# Editing a nanobody against an ImmA/IrrE family metallo-endopeptidase

The target was an ImmA/IrrE family metallo-endopeptidase from Coriobacteriales.

Target sequence: MDTHDYGVEVPPKSRMDLTKDAHAVHRLVGYKGDKPFPIVDFFEFVLPLLYDDFDSEIVSTSDLGDKFGETYPDRHLIRLREEVYDGAVDGDPFSRMTIAHEVGHLLEHEGVPRALARNAASKSIPAYKSSEWQANAFAGALLMPASKILDLTPDEVSESFQVTKTAARTQCAAIAKGEKWCRALRL

Starting nanobody, numbered sequentially along the chain: EVQLVESGGGVVQPGGSLRLSCAASGSISYTSALAWYRQAPGKQRELVALIFTDDFKFSADSVKGRFTISRVNAKDTVYLQMNSLRPEDTALYYCYMARRGSRKRNDYWGQGTLVTVSS

In silico complex, binder last:
Amino acid sequence: MDTHDYGVEVPPKSRMDLTKDAHAVHRLVGYKGDKPFPIVDFFEFVLPLLYDDFDSEIVSTSDLGDKFGETYPDRHLIRLREEVYDGAVDGDPFSRMTIAHEVGHLLEHEGVPRALARNAASKSIPAYKSSEWQANAFAGALLMPASKILDLTPDEVSESFQVTKTAARTQCAAIAKGEKWCRALRL
Amino acid sequence: EVQLVESGGGVVQPGGSLRLSCAASGSISYTSALAWYRQAPGKQRELVALIFTDDFKFSADSVKGRFTISRVNAKDTVYLQMNSLRPEDTALYYCYMARRGSRKRNDYWGQGTLVTVSS
Repeated sequence: MDTHDYGVEVPPKSRMDLTKDAHAVHRLVGYKGDKPFPIVDFFEFVLPLLYDDFDSEIVSTSDLGDKFGETYPDRHLIRLREEVYDGAVDGDPFSRMTIAHEVGHLLEHEGVPRALARNAASKSIPAYKSSEWQANAFAGALLMPASKILDLTPDEVSESFQVTKTAARTQCAAIAKGEKWCRALRL
Repeated sequence: EVQLVESGGGVVQPGGSLRLSCAASGSISYTSALAWYRQAPGKQRELVALIFTDDFKFSADSVKGRFTISRVNAKDTVYLQMNSLRPEDTALYYCYMARRGSRKRNDYWGQGTLVTVSS
């Protein structure tokens, strides 16, 4: 199953747009990019301040089928597997990326009828219109601040920011293509 | 079980300053978050300021630039420095602490300390 076919069609957003949104979050909480982003604290304590009706559910593995997390943006609800929550608390890179991905859906995908767009998801969707691509791009930018990783290798990024090597490679490659605008973005 | 006891409230003139203290009966070194909330008469309780374990801070827009949350782990105490006080800051101020347990969060609240800003 191709990961490009998982998402639904959403209004287009560039990596620069999603990076600007992630940096707005960094400024909101005073994050300086000198250590891993506090994704679990953001999820638990900041999201409820941004949305009066924010709710989260930590559920058993069987309750999510093959998903590690799930977001209902119009209900302001994020659901996570128990091992994803526990892993993120313990600093596990995959779990941290998973939570950041679901936060991306919450912040970027309100007003999109996910159920209706899912029937069209069997077709290829350009990345800039893919909900899953957008959530991944947001998560990468949130956890791997563009201006702080420009001169780091993917392995150094993975270690310094507690993200998966795959996510670090993806973010480093994206930044190499857009280095000029990345240097102009400040924390 | 952790108990939180606030102090430092009182009556102050507009433009004045107060420093609230919250003493915890247990260590605050392992808490996920420490915060101050407030509740004015007839209004909902609202967040004022929050500090995470890693000293990241968040403040409500209404108090940004005027109120500063801090903590001293060695004293098991969290503080709220309130400057440039306004009549609308009049409220009962509550200390809050969250500790992260296995798959759940334990919430602890103080009883509150009253701040009155009036001429």

All structures and binding changes described here came from computational prediction, and none was measured.

## Round 1: A98L

A98L enlarged the binder's CDR3 residue Ala98, which lay against target Phe45. The edit was a probable impairment of binding, and the starting design remained the parent. No reliable pose emerged. Leucine suits an aromatic neighbor chemically, so any difficulty may have lain in how this particular parent accommodated it.

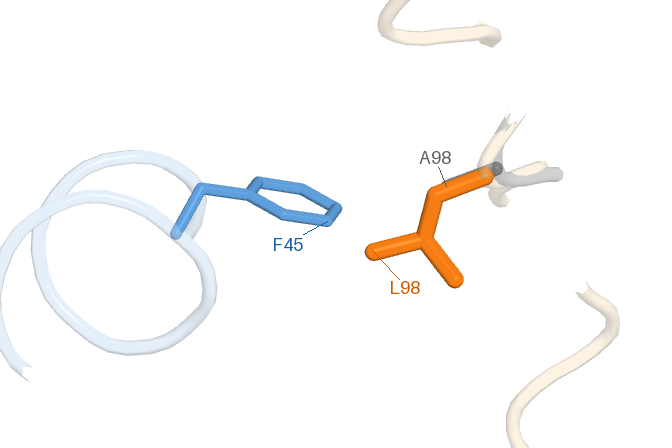
A98L near target Phe45, overlaid on the parent's pose, with the old side chain gray, the new one orange and target residues blue. The close-ups each come from a single predicted structure, whose polar contacts are dashed; the discussion ignores those that don't recur across predictions.

## Round 2: S32E, L50Y and R100S

Binder Ser32 rested on target Phe45, which binder Leu50 only grazed. Binder Arg100 formed salt bridges with target Asp41 and Glu44, hydrogen-bonded to Tyr85 and lay against Val89. Applied to the parent, the three edits were predicted to disfavor binding. The variant could not be placed with confidence. Trading a positive charge for a negative one near an acidic patch was a plausible cause, although no edit was isolated.

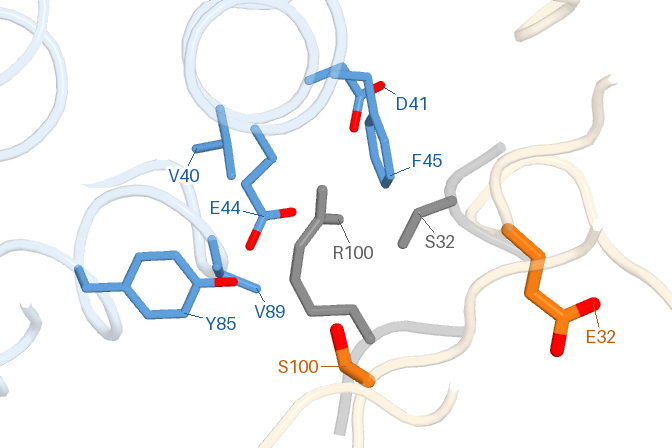
R100S and S32E, overlaid on the parent's pose, with target Asp41, Glu44, Phe45 and Tyr85.

## Round 3: R105Y

R105Y replaced a CDR3 arginine that hydrogen-bonded to the backbone of target Glu44 and leaned on Phe45. The predicted result was a loss in binding relative to the parent. The pose was uncertain, but a neutral, rigid ring would probably struggle to reproduce arginine's reach and hydrogen bonding.

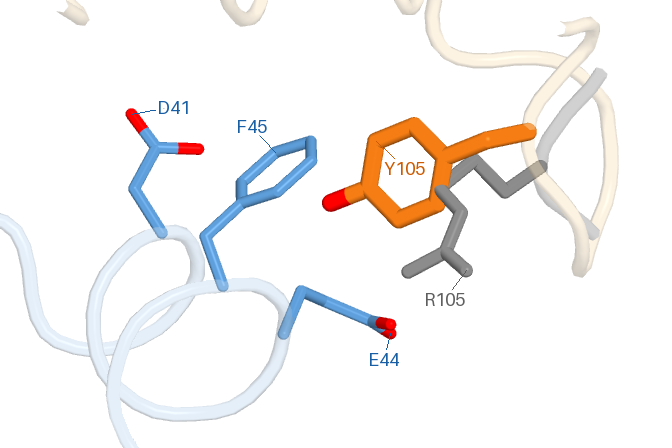
R105Y with target Asp41, Glu44 and Phe45.

## Round 4: D54Y

In CDR2, binder Asp54 made only glancing contact with target Lys35. D54Y was a probable improvement in binding and became the parent. Tyr54 packed against Lys35, whose long aliphatic stem may have suited an aromatic ring. Nearby, binder Thr53 gained a hydrogen bond to target Asp41, binder Phe52 exchanged target Phe45 for Val29, and binder Phe56 left Lys35.

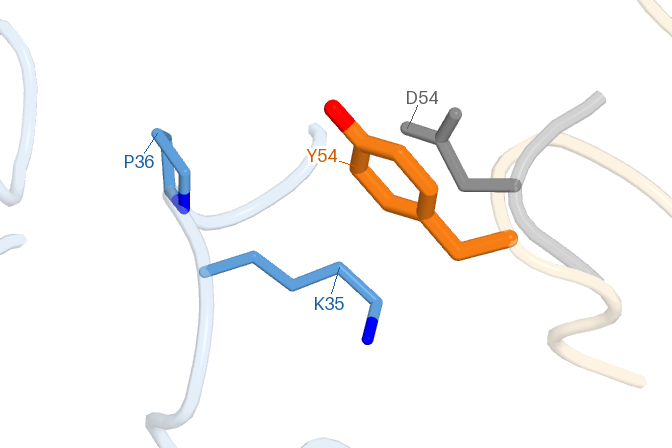
D54Y with target Lys35 and Pro36.

## Round 5: R100K

R100K kept the charge of binder Arg100, which bridged target Asp41 and Glu44 and hydrogen-bonded to Tyr85. Applied to the parent, it was predicted to disfavor binding and was discarded. No dependable pose was obtained. Charge alone seemed insufficient, perhaps because arginine's broad guanidinium group can engage several partners more readily than lysine's single amine.

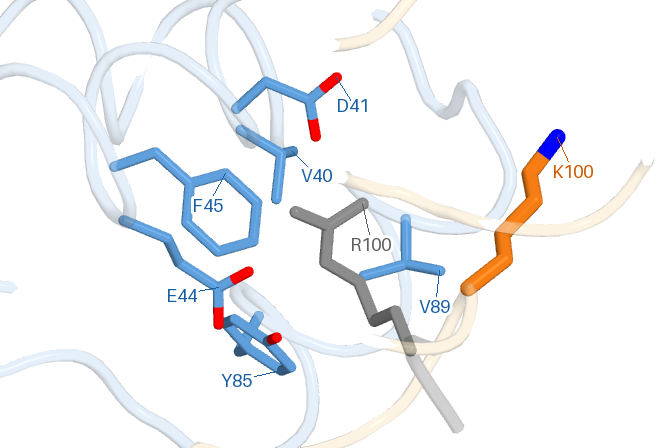
R100K, overlaid on the parent's pose, with target Asp41, Glu44 and Tyr85.

## Round 6: F58T

F58T removed a CDR2 ring that sat against target Leu28. Predicted binding was roughly at parity with the parent, which was retained. Thr58 still touched Leu28 and added a hydrogen bond to its backbone, suggesting that the ring was dispensable.

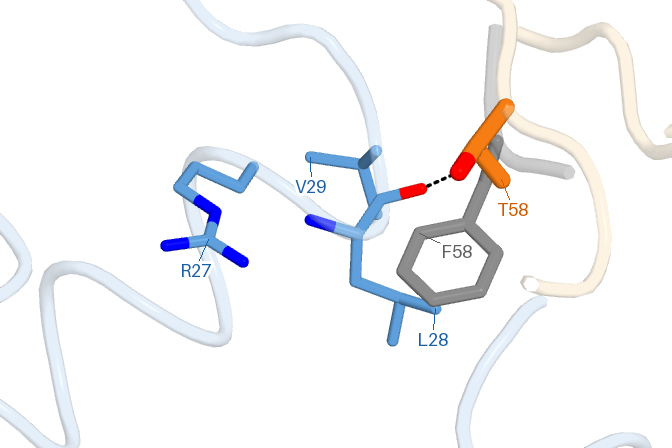
F58T with target Arg27, Leu28 and Val29, the parent binder overlaid on the new pose.

## Round 7: S32F, R100H and R105W

Binder Ser32 and Arg105 both contacted target Phe45, while binder Arg100 held target Asp41, Glu44 and Tyr85. Replacing all three with rings was a probable impairment, and a large one. The variant had no trustworthy pose. Losing both arginines beside the acidic patch was a likely contributor, though crowding at Phe45 could not be excluded.

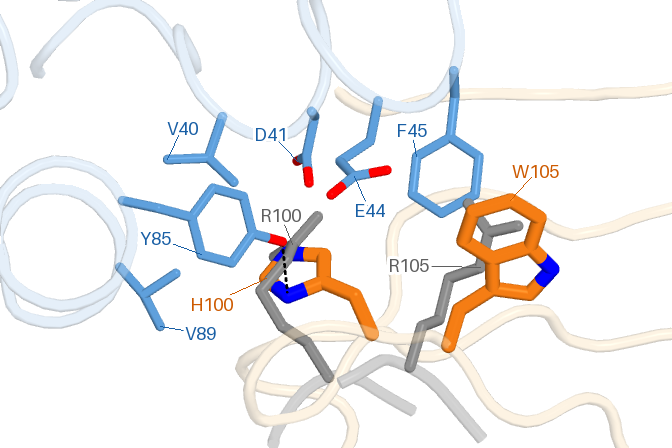
R100H and R105W with target Asp41, Glu44, Phe45 and Tyr85.

## Round 8: A33N

A33N placed an amide at CDR1 Ala33, another neighbor of target Phe45. The edit was predicted to disfavor binding strongly, and the parent stood. The pose was unresolved, but burying a polar group against a phenyl ring may have cost hydrogen bonds to water that nothing replaced.

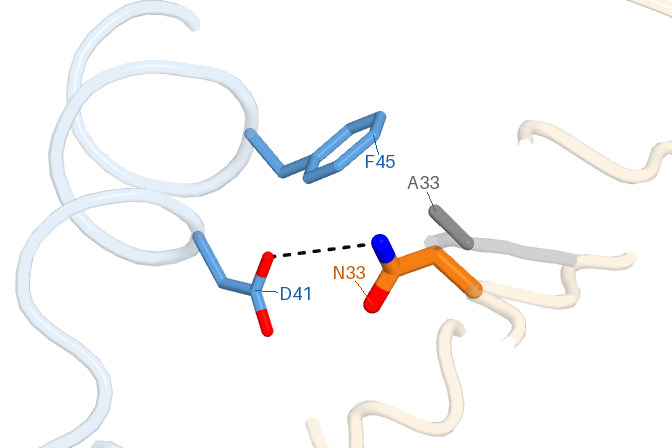
A33N with target Asp41 and Phe45.

## Round 9: A33V, T53S and F56L

Binder Ala33 touched target Phe45, binder Thr53 hydrogen-bonded to target Asp41, and binder Phe56 covered target Gly30, Tyr31 and Pro38. The three edits gave a large predicted gain over the parent and were carried forward together.

Val33 contacted both Asp41 and Phe45, Ser53 gave up the hydrogen bond and settled on Pro38, and Leu56 met Val29, Tyr31 and Pro38. Binder Lys57 formed a backbone-to-backbone hydrogen bond with target Val29. Binder Asp55 gained a salt bridge to target Lys35, which Tyr54 released, but also approached the like-charged target Asp34. Smaller side chains may have let CDR2 sit closer, and valine supplied nonpolar bulk where asparagine had been polar, but the contributions could not be separated.

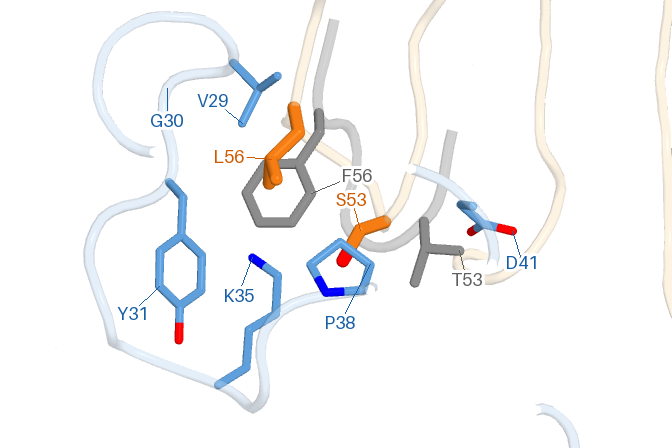
F56L and T53S with target Val29, Tyr31, Pro38 and Asp41.

## Round 10: S59M, R100W and S102Y

Binder Ser59 brushed target Leu49, binder Ser102 had no stable contact, and binder Arg100 engaged target Asp41, Glu44, Tyr85 and Val89. Together the edits were a probable impairment of large size and were dropped. Trp100 packed on Val40, Tyr85 and Val89 and hydrogen-bonded to Asp41, while Met59 and Tyr102 found no lasting partner. The added packing apparently failed to compensate for the lost salt bridges, although R100W was not tested alone.

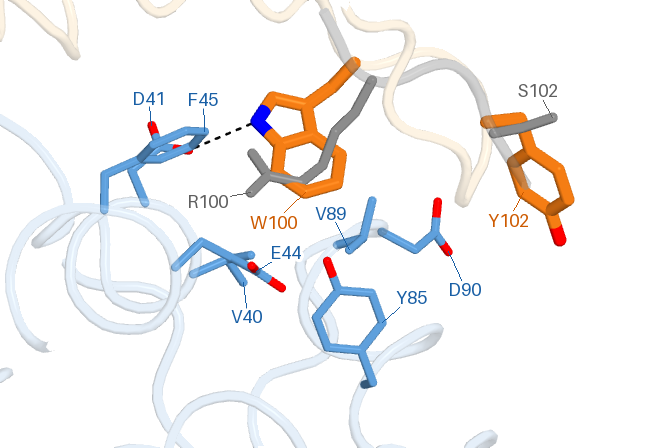
R100W and S102Y with target Val40, Asp41, Glu44, Tyr85 and Val89.

## Round 11: F52L, K57T and R103V

Binder Phe52 spanned target Val29, Pro38, Asp41 and Val46, binder Lys57 bonded to the Val29 backbone, and binder Arg103 no longer had a steady partner. Applied to the parent, these edits were predicted to disfavor binding strongly and were not kept. Leu52 retained only Asp41, Thr57 lost the backbone bond, and Val103 skimmed target Asp86. Binder Ser53 regained hydrogen bonding to Asp41, but the Asp55 salt bridge disappeared. Removing the Phe52 ring may have unseated CDR2, though the other edits could have contributed.

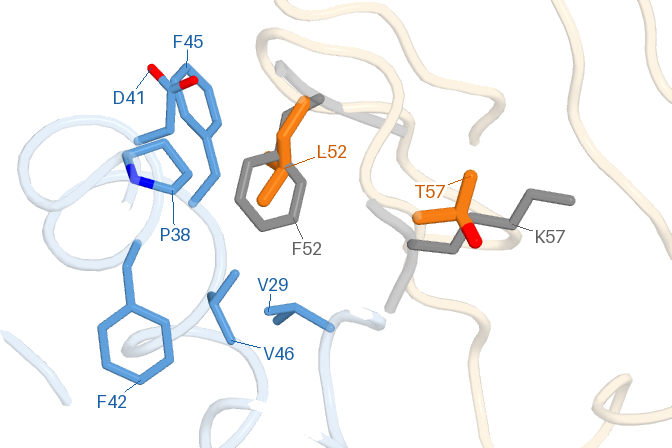
F52L and K57T with target Val29, Pro38, Asp41 and Val46.

## Round 12: R105K

Binder Arg105 now formed a salt bridge with target Glu44 and packed against it and Phe45. For R105K, the predicted result was a loss relative to the parent. Lys105 scarcely reached either residue, which suggested that arginine's length and flat end mattered in addition to its charge.

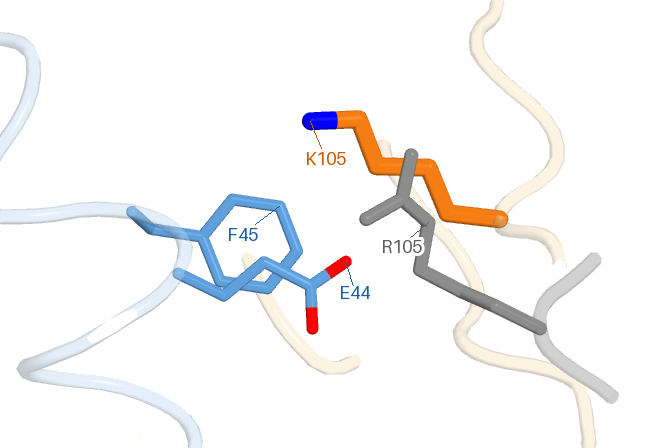
R105K with target Glu44 and Phe45.

## Round 13: R103G

R103G removed a CDR3 side chain with no persistent target contact. It was a probable wash, and the parent was unchanged. Gly103 only brushed target Asp86, Val89 and Asp90, consistent with a peripheral position.

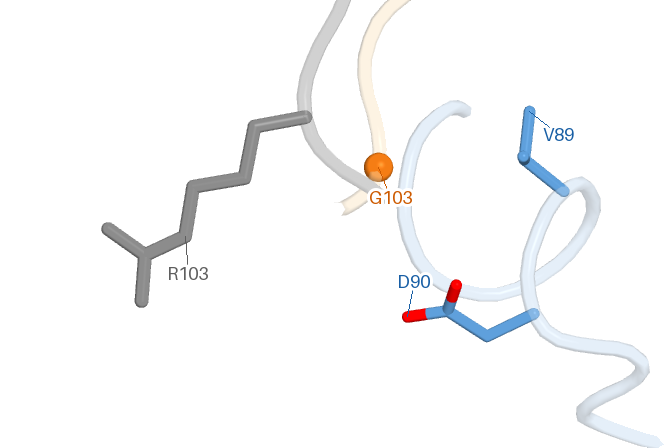
R103G with target Val89 and Asp90.

## Round 14: F58A

By this stage binder Phe58 lay against target Leu28, Val46, Leu49 and Leu50. F58A was predicted to favor binding, and the variant became the parent. Ala58 kept only Leu28. Meanwhile binder Ser32 reached target Phe45, binder Val33 moved from target Asp41 toward Leu49, and binder Phe52 reached target Phe42. Binder Asp55 also drew away from target Asp34. As the threonine variant had suggested, the ring appeared unnecessary, and removing it may have let its neighbors settle.

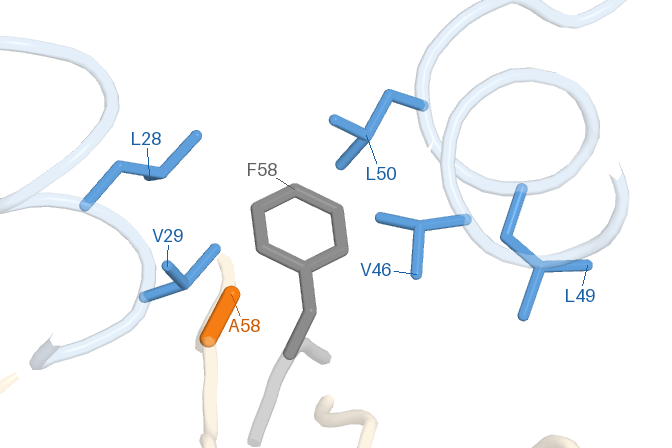
F58A with target Leu28, Val46, Leu49 and Leu50.

## Round 15: L34V, K57T and A98L

Binder Leu34 had no regular target contact, binder Lys57 bonded to the backbone of target Val29, and binder Ala98 touched target Phe45. The combination gave a predicted gain over the parent and replaced it.

The pose shifted. Val34 remained off the interface, Thr57 preserved the backbone bond, and Leu98 packed on Phe45. Binder Leu50 also met Phe45, and binder Asp55 paired with target Lys35. A98L had fared poorly alone in the starting design, and K57T had belonged to an unfavorable combination, so their effects probably depended on the surrounding residues. No single edit could be credited.

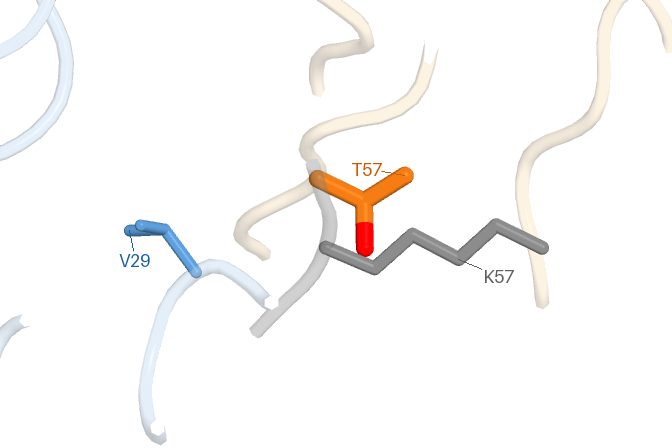
K57T with target Val29.

## Round 16: F52P

F52P replaced the binder ring that contacted target Val29, Pro38, Asp41 and Val46. It was a probable impairment, and a severe one, so the parent was kept. No credible pose was found. Proline could not cover the same surface and may also have distorted the CDR2 backbone.

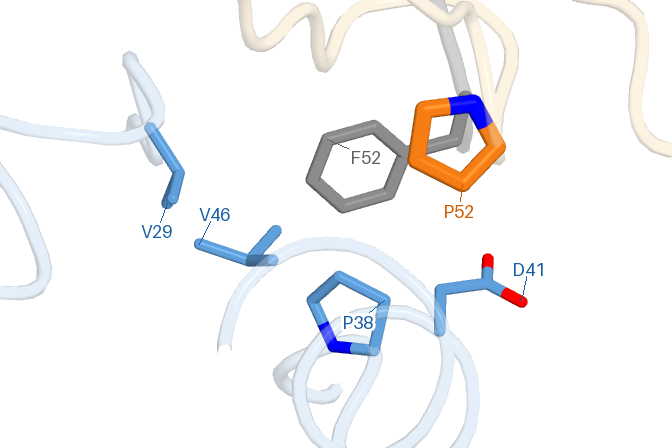
F52P with target Val29, Pro38, Asp41 and Val46.

## The final design and the target's preferences

The best design, from round 15, carried A33V, L34V, T53S, D54Y, F56L, K57T, F58A and A98L. Its interface was modelled confidently, and its predicted binding was far better than that of the starting design.

Final sequence: EVQLVESGGGVVQPGGSLRLSCAASGSISYTSVVAWYRQAPGKQRELVALIFSYDLTASADSVKGRFTISRVNAKDTVYLQMNSLRPEDTALYYCYMLRRGSRKRNDYWGQGTLVTVSS

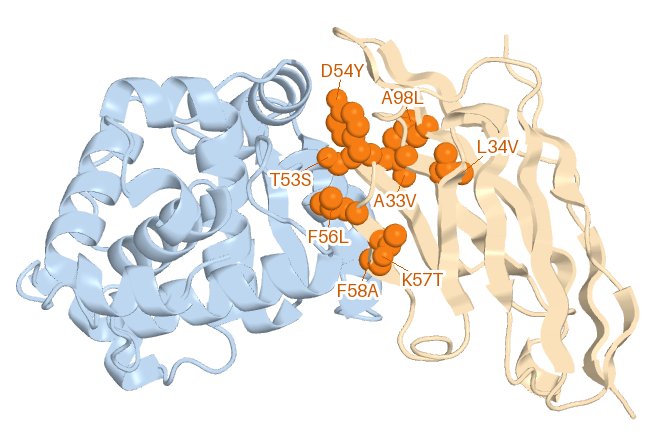
The final complex, with the target pale blue, the binder pale orange and side chains that differ from the start shown as orange spheres.

The predictions favored a largely nonpolar cover for target Phe45, supplied by binder Val33, Leu50, Tyr96 and Leu98, although leucine at position 98 appeared to depend on context. Beside this patch they favored arginine at binder positions 100 and 105. Both formed salt bridges with target Glu44 and hydrogen bonds to Tyr85, and Arg100 also held Asp41.

In CDR2, the predictions favored phenylalanine at position 52 against target Val29, Pro38 and Val46, with Ser53 and Leu56 packing around Pro38. Target Lys35 was best served by the Tyr54 ring and the Asp55 carboxylate. Position 57 contributed through its backbone bond to Val29, and position 58 did best with a small side chain.

The changes to avoid, on these predictions, were a polar amide at position 33, loss of the Phe52 ring, and replacement of Arg100 or Arg105, even by lysine.